Interviewer: What surface does this nanobody cover?

Designer: A patch of helix, strand and loop on a muconolactone isomerase domain-containing protein from Actinomycetes. All structures and binding effects here are computed, not measured.

Interviewer: The target sequence is: MSPTRNTAATPTFMVFATLRDDTDFAEFAALREDEQKQLEVLRSEGRIGAHYVSPARRATFLEIVADDEAQVAETLATLPFARFFDADVYPTTPPDPAEVAHRARS

The starting nanobody is: EVQLVESGGGLVQPGGSLTLSCAASGFTISDKDLAWYRQAPGKKRELVAGVSSDGTTNYMDSVKGRFTISRDNAKNSVYLQMNSLRAEDTAVYYCAALEFYVSFKLYWGQGTLVTVSS

Folding the sequences together gives this model.
């Protein structure tokens, strides 16, 4: 018996994005509110998960729930900040449900 | 109170030089990305030069080789050395500081006028 992970687990991707050196601060800052609103939309739809920021490195890590990398690209394209960042996409192994349940009890 | 105060503008001949200074108060620049912008009358404000918190610089094409941005975190200041000035460099120059991500807050100075006149 091989327990399969193909049942309910939706693929996840970690996106590592760094702010481009030539970013215009005024254009970037002007989209701040729209970016926050879109992130909230994506979160409410279950399309993003963990989101970590490294301000000193002008970088962000964004977990995206998607079927494939094409869908990741579509999700990223909805974010107003997308054009200011260089993004690398890494497929990730879905978390172990037992481990997720254990962390949720903390 | 948070402030950015520019100084060093003035009238200069083509081919001349100026050094612009921007002193920050009410916040520390060491973890901020800093930039100089300029705006000529009737035109959009444009990015001239930037320097990140890690010291990486960038310049618009027309000023590369003529302008140098630098930061002095100990003096809480950012500078723009402008050499080989041209009439097209005439503008009000603004200092800007970006707080990356926590608030995405953008701070602006009030500007200093540079006039390059033949």
């Amino acid at each position: 018996m091989s327990p399969t992970r193909n049942t309910a687990a939706t693929p996840t991707f970690m996106v590592f994005a760094t702010l481009r050196d030539d970013t215009d601060f005024a254009e970037f800052a002007a989209l701040r509110e729209d970016e926050q609103k879109q992130l909230e939309v994506l979160r409410s739809e279950g399309r993003i998960g963990a989101h970590y920021v490294s301000p000193a490195r002008r970088a962000t890590f964004l977990e995206i729930v998607a079927d494939d990398e094409a869908q990741v690209a579509e999700t990223l394209a909805t974010l107003p900040f997308a054009r200011f960042f260089d993004a690398d996409v890494y497929p990730t192994t879905p978390p172990d449900p037992a481990e997720v349940a254990h962390r949720a009890r903390s | 109170e948070v402030q950015l105060v520019e100084s060093g503008g003035g009238l200069v001949q083509p081919g001349g030089s100026l050094t612009l200074s921007c002193a920050a108060s009410g916040f520390t620049i060491s973890d901020k990305d800093l930039a100089w912008y300029r705006q000529a009358p009737g035109k959009k404000r444009e990015l001239v030069a930037g320097v990140s918190s890690d010291g990486t610089t960038n310049y618009m094409d027309s000023v590369k080789g003529r302008f140098t941005i630098s930061r002095d975190n100990a003096k809480n200041s950012v500078y723009l050395q402008m050499n080989s000035l041209r009439a097209e460099d005439t503008a009000v120059y603004y200092c800007a500081a970006l707080e990356f991500y926590v608030s995405f807050k953008l701070y602006w100075g009030q500007g200093t006028l540079v006039t390059v006149s033949s």

Where do they meet?

Designer: With sequential numbering along each chain, the binder's CDR3 lies against target Phe25, Phe28 and Arg32, while CDR1 and CDR2 reach target Arg58. Binder framework residue Tyr37 hydrogen-bonds to target Asp24 and nearby backbone.

Interviewer: With Asp54→Tyr + Phe104→Tyr, does the binder become less sticky?

Designer: No, it is predicted to become stickier, and becomes the incumbent, our best so far. In CDR2, Tyr54 rests on target Ala56 and Arg57, where aspartate has no lasting contact. In CDR3, Tyr104 keeps phenylalanine's contacts with target Phe28, Arg32 and Phe81. Either substitution could be responsible.

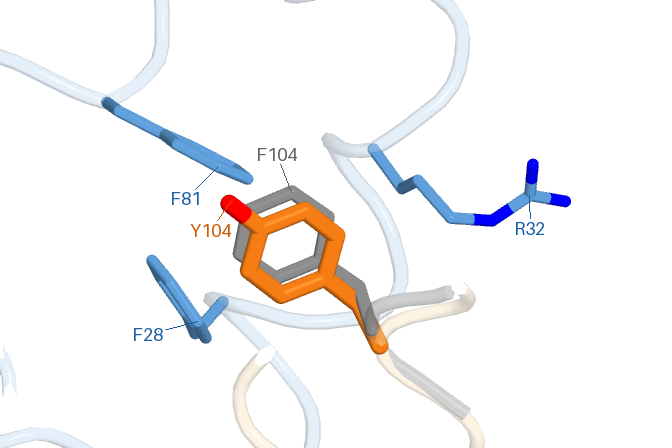
Phe104→Tyr is shown with the old side chain gray, the new one orange, and target Phe28, Arg32 and Phe81 blue. These views use one predicted model apiece and draw its polar contacts as dashes; some don't hold up in repeat predictions, and the text doesn't count them.

Interviewer: Does Tyr104→Leu improve binding?

Designer: No, predicted binding worsens, and the variant cannot be placed reliably. Leucine is hydrophobic too, so the site between target Phe28, Arg32 and Phe81 probably prefers a flat aromatic ring.

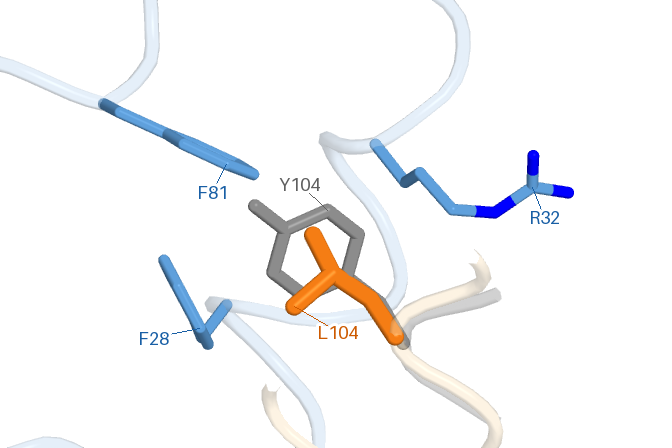
Tyr104→Leu is shown beside target Phe28, Arg32 and Phe81.

Interviewer: Would Tyr54→Trp + Ala96→Met be a step backward?

Designer: Yes, a large predicted one, with no dependable complex. Binder Ala96, at the base of CDR3, only grazes target Phe25. Methionine may crowd that spot, though tryptophan could also contribute.

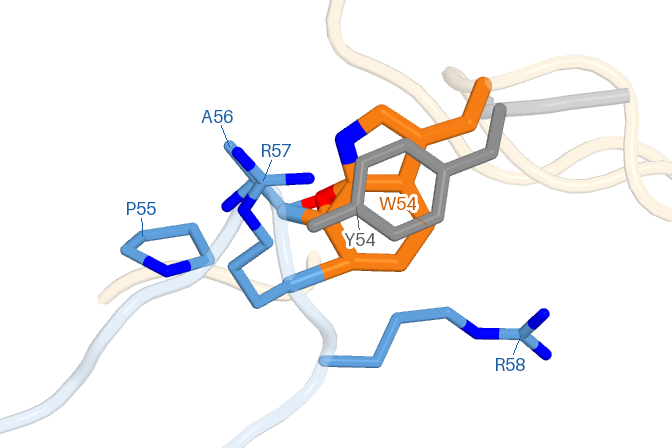
Tyr54→Trp is shown beside target Pro55, Ala56, Arg57 and Arg58.

Interviewer: Is Tyr54→Ser + Ala96→Arg deleterious?

Designer: Yes, severely so in the prediction, and placement is again uncertain. Serine removes the ring against target Ala56 and Arg57, while arginine adds bulk and charge. Both variants enlarging binder Ala96 fare badly, hinting at limited room without isolating the cause.

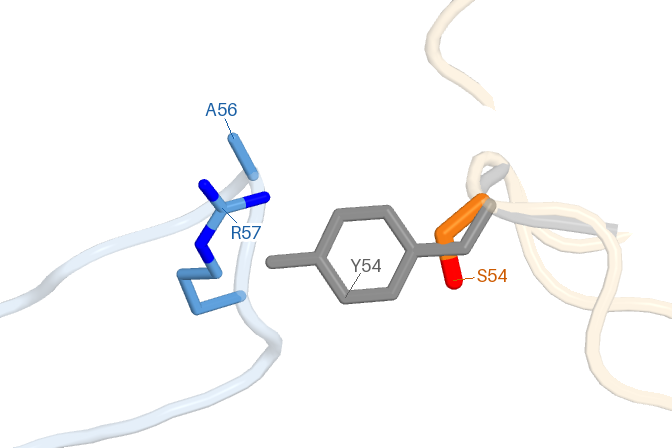
Tyr54→Ser is overlaid on the earlier design's pose, beside target Ala56 and Arg57.

Interviewer: Should Asp33→Leu + Ser103→Asn bind worse than the incumbent?

Designer: No, it is expected to bind about equally, so the incumbent stays. In CDR1, Leu33 gives up a salt bridge to target Arg58 but still lies against that residue and Phe25. Binder position 103 bonds to target Arg32 through its backbone, which asparagine preserves. Binder Val102 gains a backbone hydrogen bond to target Gln36, while binder Tyr101 leaves target Val53.

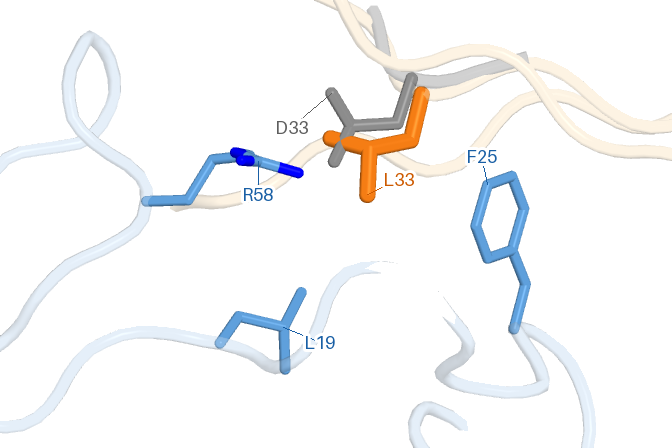
Asp33→Leu is shown beside target Leu19, Phe25 and Arg58.

Interviewer: Does Asp33→Val + Tyr104→Pro make the binder less sticky?

Designer: Yes, far less by prediction, with no convincing bound arrangement. Proline removes the ring against target Phe28 and Phe81 and may distort CDR3. Valine's share cannot be separated.

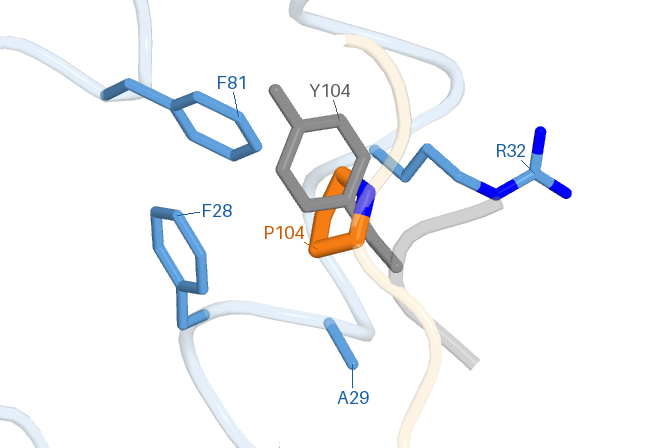
Tyr104→Pro is shown beside target Phe28, Ala29, Arg32 and Phe81.

Interviewer: Does Phe100→Met + Leu106→Tyr improve binding?

Designer: No, computed binding is much worse, and the fit is unresolved. In the incumbent's CDR3, Phe100 nestles among target Leu19, Phe28 and Phe85, and Leu106 covers target Phe25, Ala26 and Ala29. Flexible methionine may fill the first site poorly, or tyrosine may overfill the second.

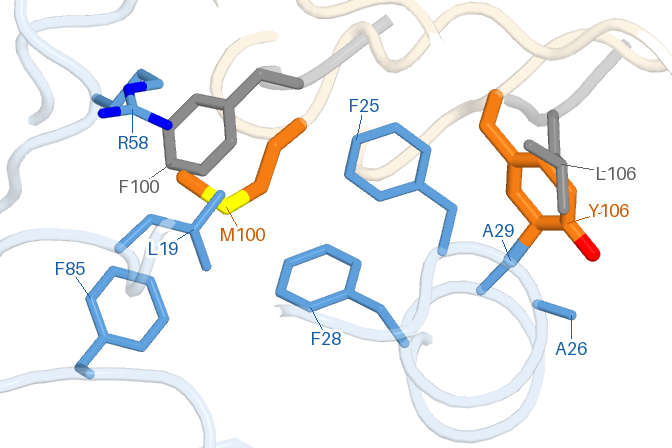
Phe100→Met + Leu106→Tyr is shown with target residues including Leu19, Phe25, Phe28 and Phe85.

Interviewer: Would Asp33→Phe + Ser103→Trp be a step backward?

Designer: Yes, predicted binding falls sharply, leaving no trustworthy pose. The salt bridge to target Arg58 is sacrificed, but leucine has already shown that loss can be tolerated. The bulk of one or both new rings seems a likelier cause.

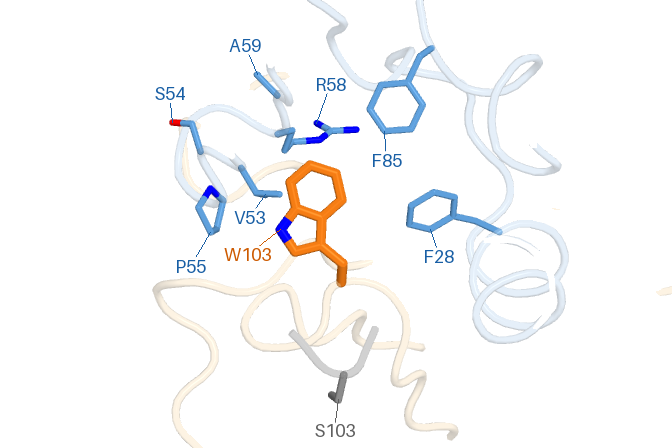
Ser103→Trp is overlaid on the earlier design's pose, with target residues including Phe28, Val53 and Pro55.

Interviewer: Is Leu34→Ile deleterious?

Designer: No, it is modelled as neutral and is not kept. Either side chain at this CDR1 position only brushes target Phe25, so the interface hardly changes.

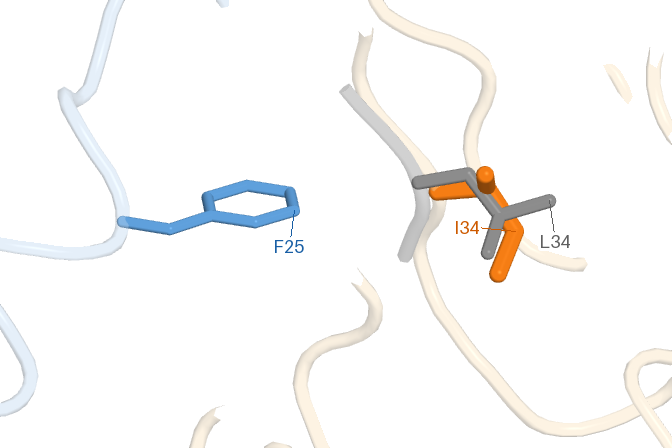
Leu34→Ile is shown near target Phe25.

Interviewer: Should Ser53→Met + Leu98→Val bind worse than the incumbent?

Designer: Yes, far worse in the prediction, with no reliable placement. In CDR3, Leu98 presses against target Phe25 and Phe28, which shorter valine may struggle to reach. Methionine also adds bulk in CDR2, where serine skims target Ala56, so either could be at fault.

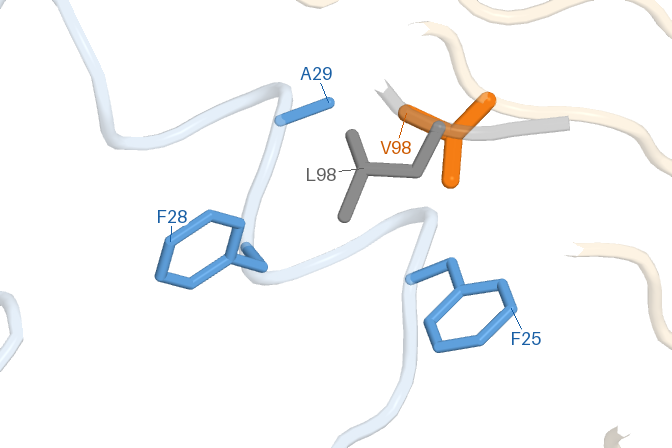
Leu98→Val is shown beside target Phe25, Phe28 and Ala29.

Interviewer: With Leu106→Trp, is the binder less sticky?

Designer: Yes, it is predicted to be much less sticky and finds no settled pose. Leucine sits against the target helix at Phe25, Ala26 and Ala29, where a double ring probably cannot fit.

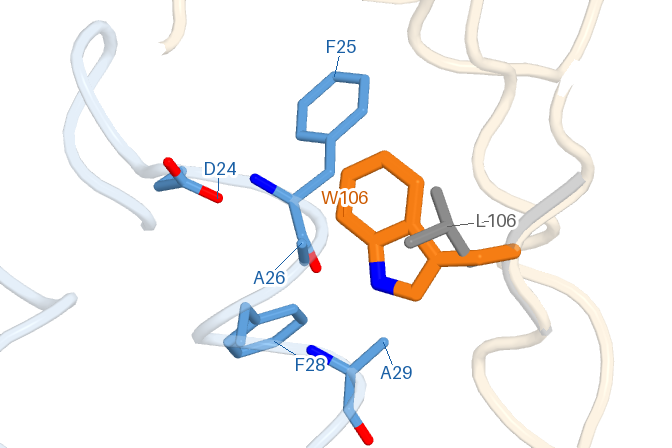
Leu106→Trp is overlaid on the earlier design's pose, near target Phe25, Ala26 and Ala29.

Interviewer: Does Leu34→Ile + Tyr54→Ile improve binding?

Designer: No, the computed effect is roughly neutral, and the incumbent stays. Binder Ile34 remains peripheral, and Ile54 keeps contact with target Ala56 but loses Arg57. A ring at binder position 54 appears dispensable.

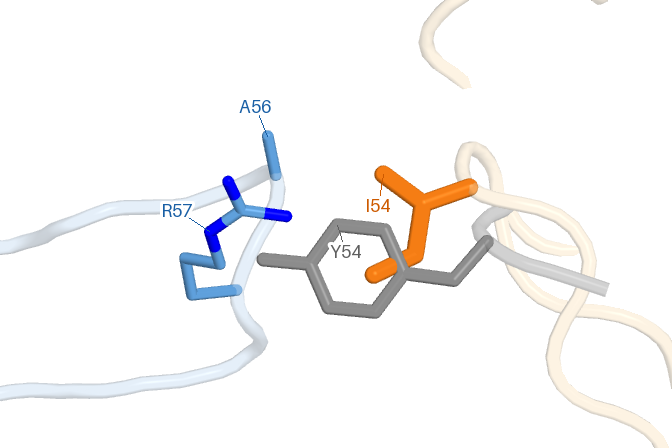
Tyr54→Ile is shown beside target Ala56 and Arg57.

Interviewer: Would Leu106→Arg be a step backward?

Designer: Yes, a large one in the modelling, with the complex left uncertain. Arginine brings length and charge to the nonpolar patch of target Phe25, Ala26 and Ala29. Together with tryptophan and tyrosine, it suggests a need for something compact and hydrophobic.

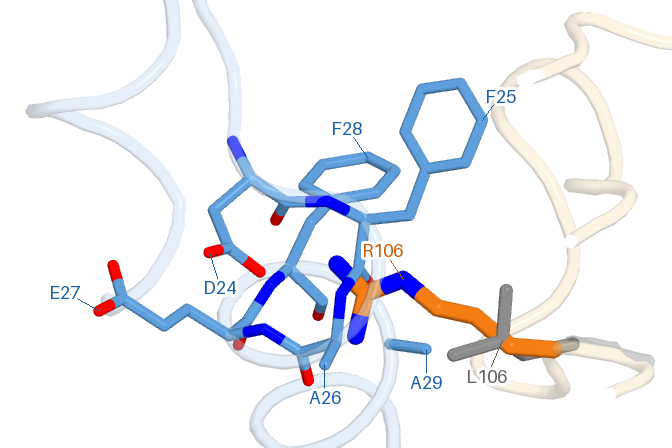
Leu106→Arg is overlaid on the earlier design's pose, near target Phe25, Ala26 and Ala29.

Interviewer: Is Tyr54→Asp + Tyr101→Ala deleterious?

Designer: No, it is predicted to be neutral and is not adopted. Binder Asp54 finds no stable partner, and alanine loses most of Tyr101's contact with target Val53 and Pro55. Binder Phe100 gains target Ala59, which may compensate, but neither tyrosine looks essential.

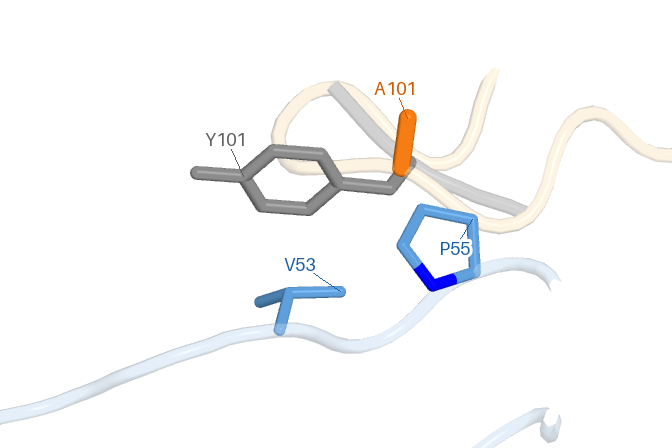
Tyr101→Ala is shown beside target Val53 and Pro55.

Interviewer: Should Asp33→Leu + Tyr54→Asp bind worse than the incumbent?

Designer: No, it is expected to bind better and takes over. Binder Leu33 lies against target Phe25 and Arg58 without the old salt bridge, while binder Asp54 now forms one with target Arg57. Leucine may suit the phenyl ring better, with the negative charge moving to another arginine. Each substitution also appears in a neutral pair, so the benefit may depend on their combination.

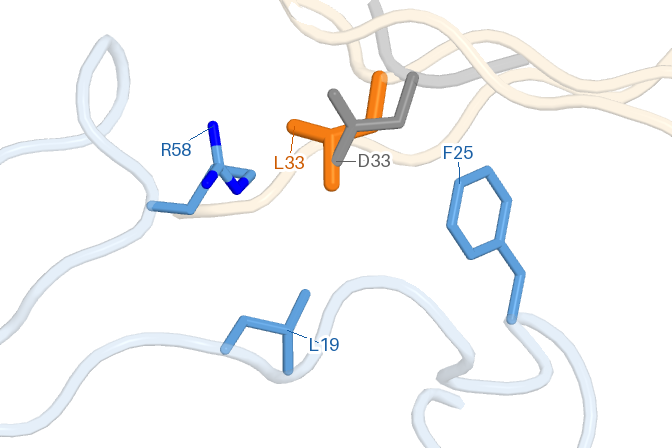
Asp33→Leu is shown with target Leu19, Phe25 and Arg58.

Interviewer: Does Ser53→Pro make the binder less sticky?

Designer: No, stickier by prediction, and it is carried forward. Serine scarcely reaches target Pro55 and Ala56, whereas proline settles against both. Its nonpolar ring plausibly suits that loop and may also stiffen CDR2.

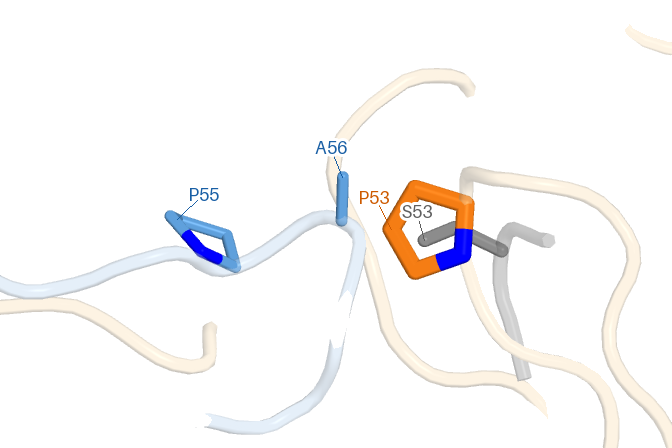
Ser53→Pro is shown beside target Pro55 and Ala56.

Interviewer: Does Asn58→Gln + Glu99→Asp improve binding?

Designer: Yes, predicted binding improves, and both are kept. In CDR2, the longer Gln58 retains a hydrogen bond to target Asp21's backbone, trades one with target Arg58 for Thr23's backbone, and meets Phe25. Binder Tyr37 loses its packing against target Phe25 but regains hydrogen bonds to Asp24 and Ala26's backbone. Binder position 99 has no persistent contact either way, so contacts favor glutamine as the cause without isolating it.

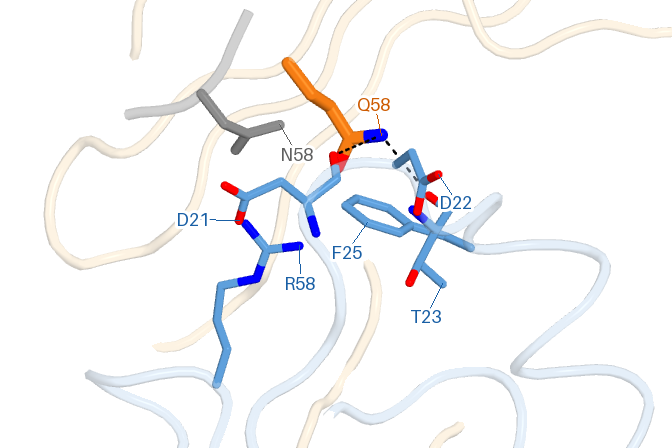
Asn58→Gln is shown near target Asp21, Thr23, Phe25 and Arg58.

Interviewer: Which design is best overall?

Designer: The one carrying Asp33→Leu + Ser53→Pro + Asn58→Gln + Glu99→Asp + Phe104→Tyr. It has a confidently modelled interface and is predicted to bind far better than the start. Its sequence is: EVQLVESGGGLVQPGGSLTLSCAASGFTISDKLLAWYRQAPGKKRELVAGVSPDGTTQYMDSVKGRFTISRDNAKNSVYLQMNSLRAEDTAVYYCAALDFYVSYKLYWGQGTLVTVSS

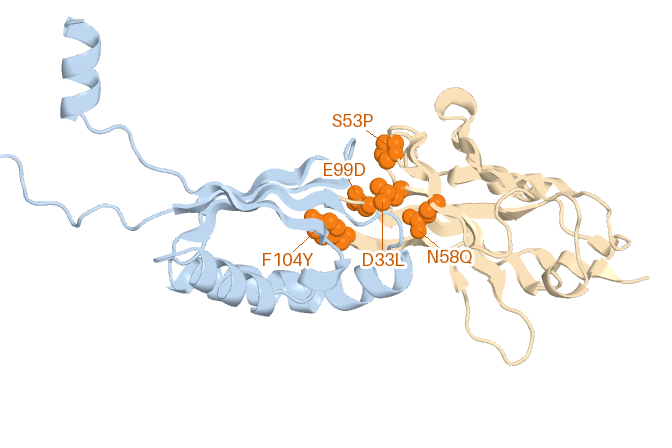
The final complex shows the target pale blue and the binder pale orange, with side chains that differ from the start as orange spheres.

Interviewer: What does this target want from a binder?

Designer: The predictions favor closely fitted hydrophobic cover around target Phe25 and Phe28, from binder leucines at 33, 98 and 106 and aromatic rings at 100 and 104. Around that core, they favor binder Pro53 against the target loop, Asp54 near target Arg57, and binder Tyr37 and Gln58 hydrogen-bonding along the target's Asp21 to Ala26 stretch. Binder positions 34, 54 and 101 tolerate some change.

They disfavor bulk or positive charge at binder position 106 and losing the aromatic ring at 104. Less certainly, since these come only in pairs, they disfavor enlarging Ala96, shortening Leu98, replacing Phe100, or putting large rings at 33 and 103.